Q: How does a small protein grip a surface that mixes exposed backbone, greasy side chains and positive charges? That is the problem at this site on amidophosphoribosyltransferase from Herbaspirillum.

The target sequence is: MRVNVKALKGRFDRGYALDKHSLLSTPRGHDAFGHLQWNTRRSEVGEALYQFKYRSQQHHVVPLAQAVQSHILPLLPDFRLIVPMPASTLRTRQPVVALAHALATLACKPVCRLLSKSVGKYPLKDLSRRADKDAALAGLLKLHRLVAGPGGWNILLLDDLYDSGASLDAATDVLRTYEKIHEIYVATLTWR

The starting minibinder, 87 residues long, is: MTKEVNFNEFVDDNDNLYEIAEKILRRLLKEPDQRKWRVSIEWQGLDVTLDIEIDGDIALVEIKFTDDDGDEIELALYGKIDLIFEV

This is the structural model for those sequences.
């Protein structure tokens, strides 16, 4: 799988994305509701993610996990646990969890789901800025203090997309309140 | 076939749920012909369900409960069993 790895900025200690999500978007016209439509050209990683996440093409999960192992993990210090970002939707399947399980098999690291999301009390549609929406979602994160033993462990926080970074920064802030966690690394499939 | 059991004898309210899950998983490994389990426990006053699938040396342990806020929580341990025991 072709990649162009990008170092990510954030409150985490180190992070990388495999590639840009979209390379080019051109206008296509308006739909029946007057909304502007786009022709979008995705990177190979971005297309695989789109097919996996929105078109239920599950066969992309192993190649995507292999790309993370091959192109991101060598750039990181050693870590003990893979921690998937929780989904923001009510879907029964969570694409990031499936990615985490595939990566766990390849990297020989366990997955621990230390984060979950509460259903928010405030409608996100009332927030005018993306950063405000990301911060509101981050305020709904619940930390589960489930690591056994003495701790001091580095973790890999896994997500599908890096955009503003607000959700990953919020997860990082929450995880830093957990005394058993030392360094927090990030891997995403795409950035935008 | 999923086998349903209650394993409250493994519950110490002072343990976290992953410590309890590891005790249960060690017990389940004594029955290598049974691959799928639904385990019911009471922990810190909460009804907790562990759905456990063992495939060779890999386990998936899903932990499900409703917390005090009424949120449905799904936690998981996944990986090689010896690595799970080191968490």
């Amino acid at each position: 799988m072709r990649v162009n790895v990008k170092a990510l900025k954030g409150r985490f200690d180190r992070g990388y994305a495999l590639d840009k999500h979209s390379l080019l978007s051109t206008p296509r016209g308006h739909d029946a509701f007057g909304h502007l439509q786009w022709n979008t050209r995705r990177s190979e990683v971005g297309e695989a993610l789109y097919q996996f996440k929105y078109r239920s093409q599950q066969h992309h999960v192993v190649p995507l996990a292999q790309a993370v192992q091959s192109h991101i993990l060598p750039l990181l210090p050693d870590f003990r646990l893979i921690v998937p970002m929780p989904a923001s939707t009510l879907r029964t399947r969570q694409p990031v969890v499936a990615l985490a399980h595939a990566l766990a098999t390849l990297a020989c690291k366990p997955v621990c789901r230390l984060l979950s999301k509460s259903v928010g009390k405030y409608p996100l549609k009332d927030l005018s800025r993306r950063a405000d929406k990301d911060a509101a979602l981050a305020g709904l994160l619940k930390l589960h203090r489930l690591v056994a033993g003495p701790g001091g462990w580095n973790i890999l926080l896994l997500d599908d997309l890096y955009d503003s970074g607000a959700s990953l920064d919020a997860a990082t802030d929450v995880l830093r309140t957990y005394e058993k966690i030392h360094e927090i690394y990030v891997a995403t499939l795409t950035w935008r | 076939m999923t086998k349903e059991v209650n394993f409250n004898e493994f519950v110490d309210d002072n343990d976290n749920l992953y410590e309890i899950a590891e005790k249960i998983l060690r017990r389940l490994l004594k029955e290598p012909d049974q691959r799928k389990w639904r385990v019911s426990i009471e922990w810190q006053g909460l009804d907790v369900t562990l759905d456990i699938e063992i495939d060779g040396d890999i386990a998936l342990v899903e932990i499900k409960f409703t917390d005090d806020d009424g949120d449905e929580i799904e936690l998981a341990l996944y990986g090689k069993i010896d690595l799970i025991f080191e968490v």

A: The binder pairs its fifth strand with the backbone of target Val111 and Arg113, while its two helices and nearby loops cover the surrounding surface. All structures and outcomes here are computed predictions, plausible but unverified by measurement. Each variant is made from the incumbent, the best design so far, and compared with it.

Q: Does E74Y+L75Y do anything to binding at all?

A: Yes, it greatly weakens predicted binding. On the binder's fifth strand, Glu74 only grazes target Arg113, while Leu75 rests against target His144 and Leu146. The variant has no reliable placement, and neither tyrosine can be blamed alone.

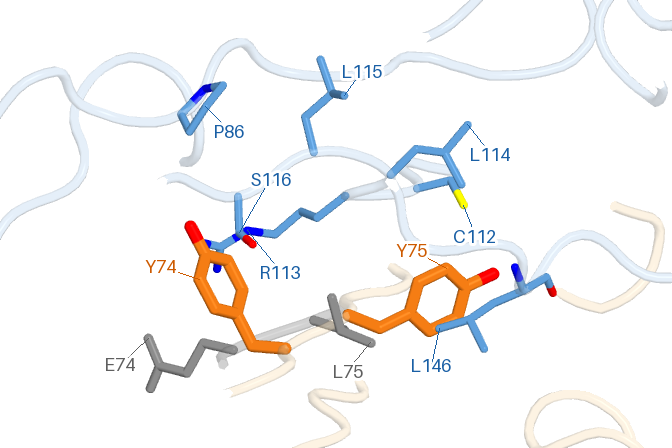
E74Y+L75Y near target Arg113 and Leu146, with old side chains gray, new ones orange and target residues blue. Each close-up shows one of several predicted models, with close polar atoms joined by dashes; the text counts only contacts that most of the models share.

Q: Does L75F alone make the binder less effective?

A: Yes, it is predicted to be far less effective, with no dependable bound arrangement. Phenylalanine is still hydrophobic, so the space beside target His144 and Leu146 probably suits leucine's size and shape better than a rigid ring.

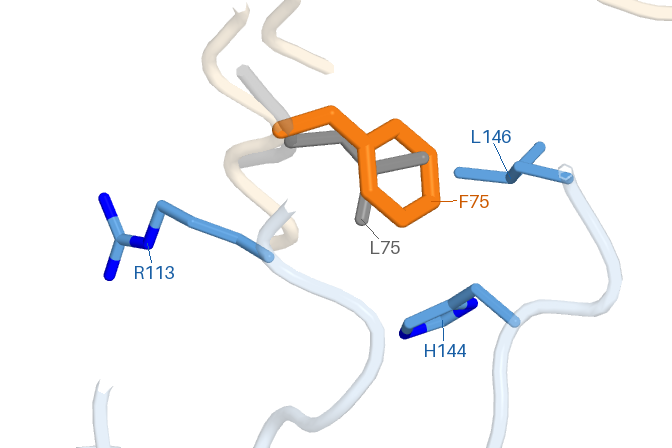
L75F beside target Arg113, His144 and Leu146.

Q: Which binds more strongly, D67R or the incumbent?

A: The incumbent, by a wide predicted margin. Asp67, on the binder's fourth strand, forms a salt bridge with target Lys142. Arginine plausibly turns attraction into repulsion, though the variant's position is too uncertain to show it.

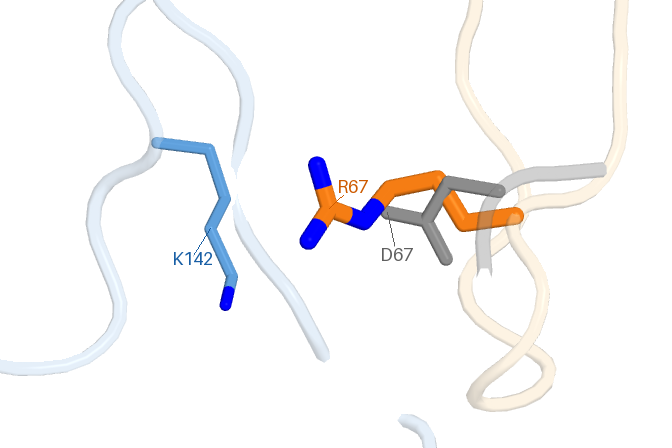
D67R with target Lys142.

Q: Is complex formation favoured or disfavoured by E19T+A76E?

A: Favoured in the model, so this becomes the incumbent. Binder Glu76 keeps alanine's backbone pairing and packing with target Arg113, and also reaches target His101 to pack and hydrogen-bond. In the binder's first helix, Thr19 only brushes target Ala148, where Glu19 packs. The new contacts point to A76E, but the changes are not separated.

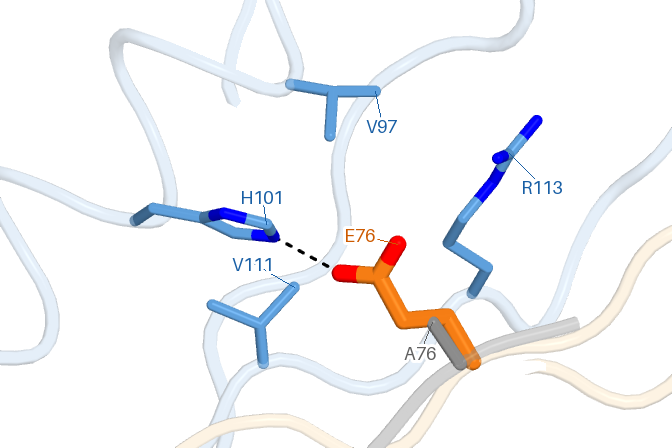
A76E among target Val97, His101, Val111 and Arg113.

Q: Is Y18F harmful or helpful to the complex?

A: Helpful, as predicted here, and it is carried forward. This first-helix ring gives up its hydrogen bond to the backbone of target Arg113, stays against Cys112 and Leu146, and gains Leu114. A wholly nonpolar ring may sit better in that greasy patch. Binder Val87 also trades target Leu81 for Val147.

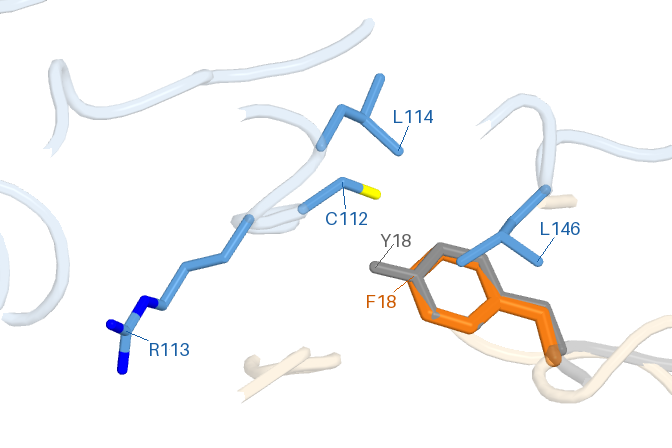
Y18F with target Cys112, Arg113, Leu114 and Leu146.

Q: Does V87I have any effect on binding?

A: Yes, it weakens modelled binding. The binder's terminal Val87 lies against target Pro110, Cys112 and Val147, with a backbone hydrogen bond to Ala148. Isoleucine exchanges target Val147 for Leu81 and Trp153 and adds a backbone bond to Gly149, so the contacts do not explain the decline.

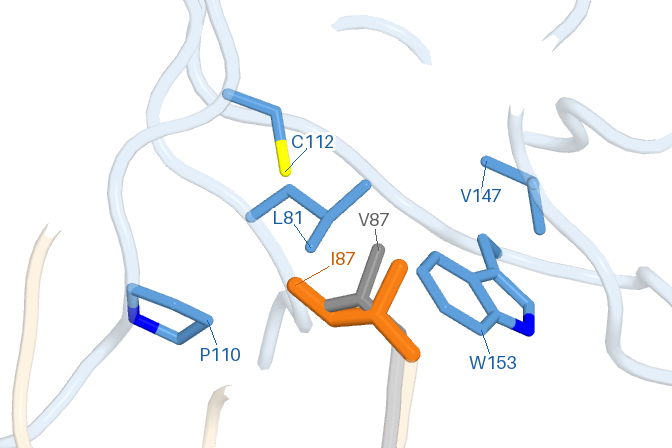
V87I among target Leu81, Pro110, Cys112, Val147 and Trp153.

Q: Does E76I leave the binder less effective?

A: Yes, much less, by prediction. In the incumbent, Glu76 hydrogen-bonds to target His101 and forms a salt bridge with Arg113. Isoleucine keeps the backbone pairing and touches target Val97 and Arg113, which apparently cannot replace those polar interactions. Binder Phe18 and Val87 also lose target Leu114 and Val147, respectively.

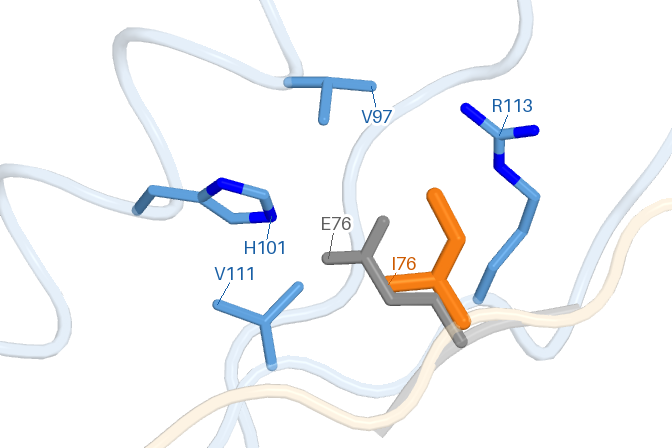
E76I with target Val97, His101, Val111 and Arg113.

Q: How does L83A rank against the incumbent?

A: The incumbent is expected to bind far more strongly. Leu83, in the binder's second helix, spans target Cys108, Lys109 and Pro110. Alanine reaches only the proline, probably leaving this loop poorly covered.

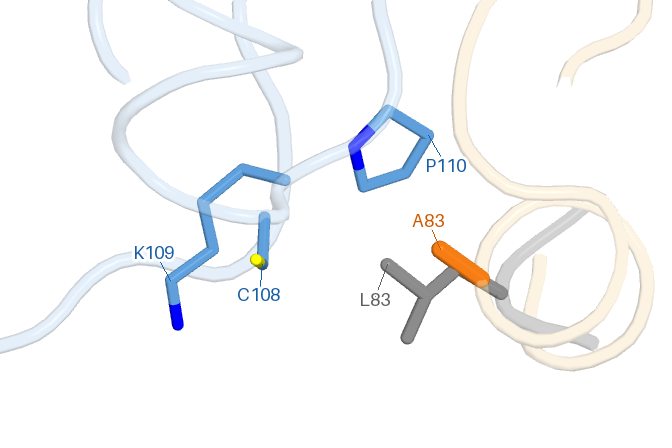
L83A beside target Cys108, Lys109 and Pro110.

Q: Does L83K favour or disfavour the complex?

A: It disfavours it in the model. Lysine is long, yet it too keeps only target Pro110, which suggests that leucine's branched, nonpolar bulk matters more than reach.

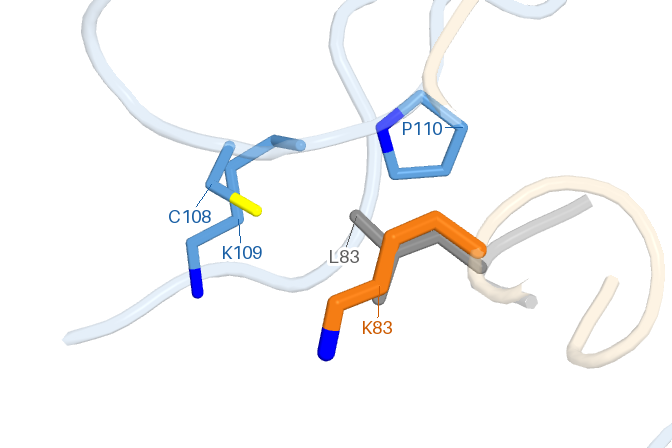
L83K at the target loop of Cys108, Lys109 and Pro110.

Q: Does L77V+L83Q help or harm?

A: The predicted harm is large. On the binder's fifth strand, Val77 sits against target Cys112, which Leu77 only skims. Binder Gln83 keeps target Pro110 and hydrogen-bonds to the backbone of Cys108, but loses leucine's packing on Cys108 and Lys109. That loss fits the other Leu83 variants, although L77V may contribute.

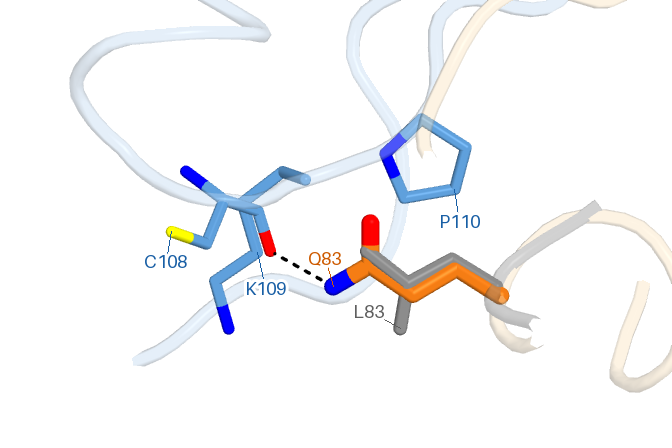
L83Q with target Cys108, Lys109 and Pro110.

Q: Does D69K+L75R alter binding at all?

A: Yes, computed binding is far weaker, and no credible complex emerges. The changes remove the binder loop's Asp69, which pairs with target Lys142, and Leu75, which covers target His144 and Leu146. Charge repulsion, lost packing or both could be responsible.

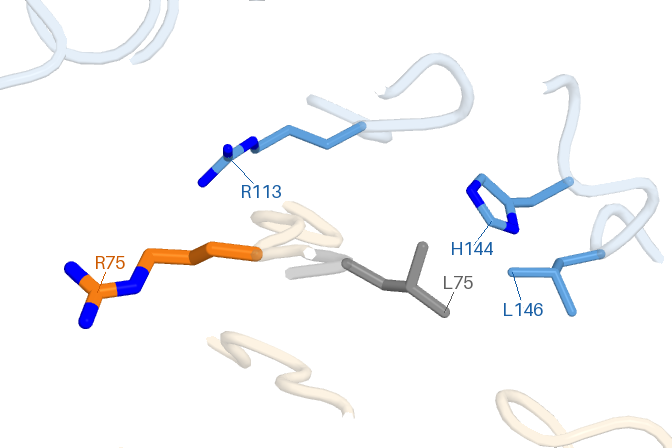
L75R, with the variant laid onto the incumbent's pose, near target Arg113, His144 and Leu146.

Q: Is the binder less effective with D71E?

A: Yes, according to the prediction. Asp71, on the binder's fifth strand, hydrogen-bonds to target Ser118 and forms a salt bridge with Lys142. Glutamate merely grazes both, and binder Asp69 loses its own bridge to that lysine. With the charge unchanged, the extra length seems to be the trouble.

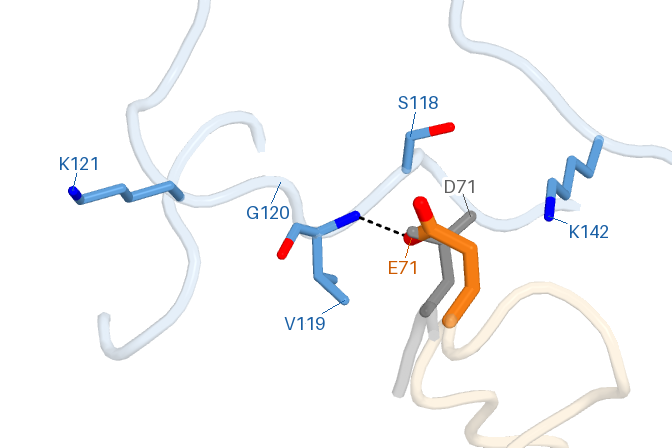
D71E near target Ser118, Val119, Gly120 and Lys142.

Q: Between E76S+V87Y and the incumbent, which binds more strongly?

A: The incumbent is predicted to. Binder Ser76 retains backbone pairing and packing with target Arg113, but loses the salt bridge and the contact with His101. Binder Tyr87 leans on target Ala148, giving up valine's backbone bond and hydrophobic neighbours. Binder Phe18 and Leu83 also lose target Leu114 and Pro110, respectively. Either change could account for the result.

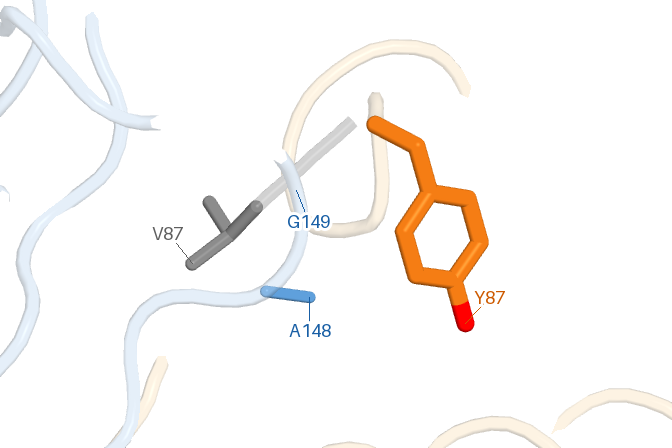
V87Y, with the old binder laid onto the new pose, beside target Ala148 and Gly149.

Q: Is complex formation favoured or disfavoured by E86D?

A: Neither; it looks about the same in the model. At this position in the binder's second helix, either acid makes only glancing contact with target Arg80 and Trp153, so there is probably little to lose. The incumbent stays.

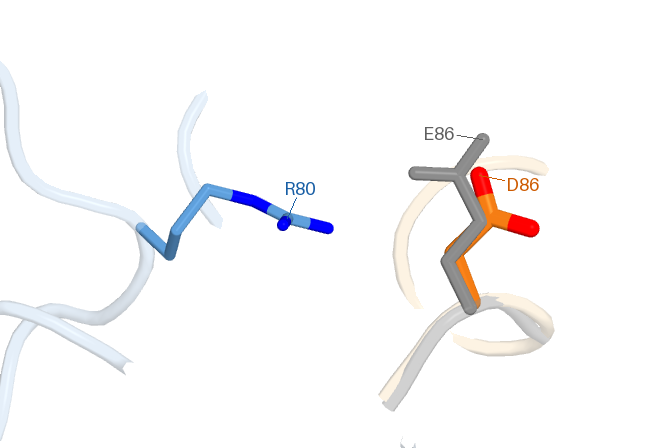
E86D near target Arg80.

Q: Is Y78Q helpful or harmful?

A: Very harmful to predicted binding. Tyr78, on the binder's fifth strand, lays its ring against target His101, Ala104 and Val111 while pairing with the backbone of Val111. The variant cannot be placed with confidence, presumably because glutamine lacks that broad packing surface.

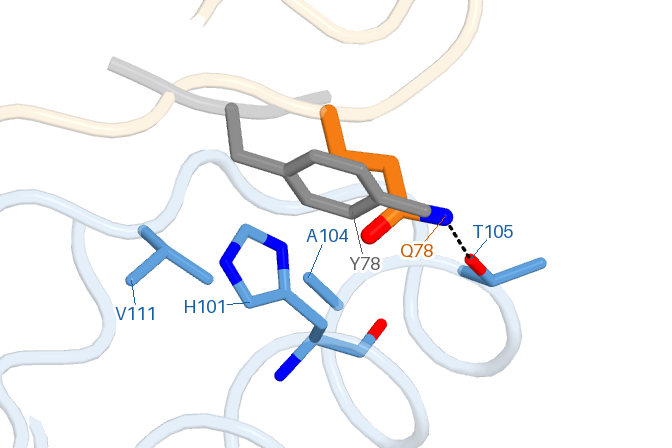
Y78Q among target His101, Ala104, Thr105 and Val111.

Q: Does V87G do anything to binding?

A: Yes, it sharply weakens expected binding. Glycine loses valine's packing and its backbone bond to target Ala148, and only brushes Gly149, Gly151 and Trp153. Binder Phe18 also swaps target Leu114 for Val147. A side chain may be needed to hold the chain end in place.

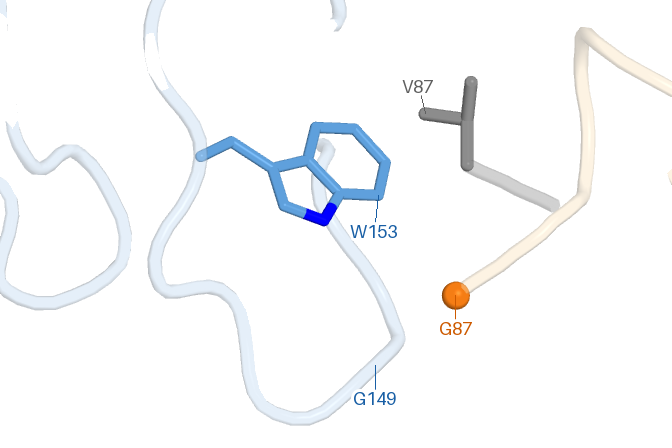
V87G, with the old binder laid onto the new pose, near target Gly149 and Trp153.

Q: Does E22K render the binder less effective?

A: No, it is predicted to be more effective, and it becomes the incumbent. Glu22, in the binder's first helix, has no consistent target contact, and Lys22 scarcely reaches target Ala148. The contacts leave this gain unexplained.

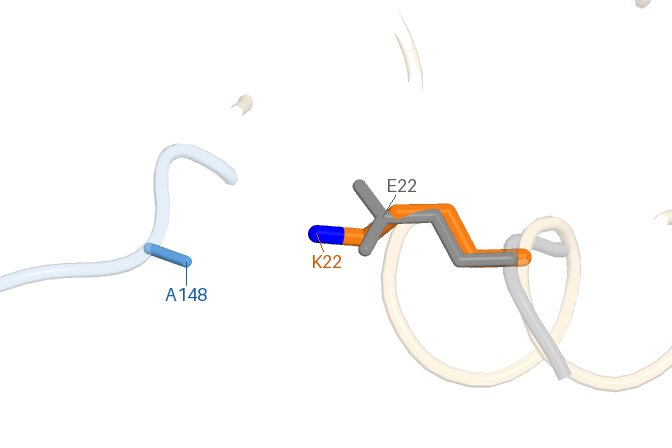
E22K near target Ala148.

Q: Which design is best overall?

A: The one carrying Y18F+E19T+E22K+A76E, which ranks far above the start and has a confidently predicted interface.

Its sequence is: MTKEVNFNEFVDDNDNLFTIAKKILRRLLKEPDQRKWRVSIEWQGLDVTLDIEIDGDIALVEIKFTDDDGDEIELELYGKIDLIFEV

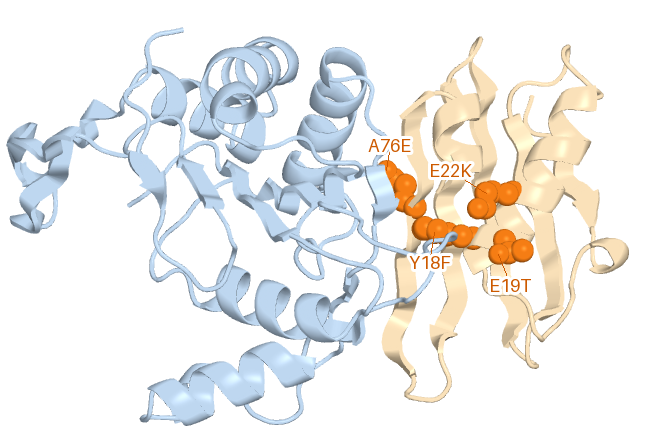
The whole final complex, with the target pale blue, the binder pale orange and the side chains of Y18F+E19T+E22K+A76E as orange spheres.

Q: What does this target want from a binder?

A: The predictions favour a strand paired with target Val111 and Arg113, carrying Tyr78 for broad packing and Glu76 to engage target His101 and Arg113. Around it they favour closely fitted nonpolar side chains: binder Phe18 and Leu75 against target Leu146, and binder Leu83 and Val87 against target Pro110. Binder Asp67, Asp69 and Asp71 supply negative charge around target Lys142. Lysine is preferred to glutamate at binder position 22, for unclear reasons, while position 86 accepts either acid.

On the binder, the predictions argue against positive charge facing the target's Lys142, aromatic rings at 75, a small or polar residue at 83, and removing the ring at 78 or the side chain at 87. Even one extra carbon, as in D71E or V87I, can lower predicted binding.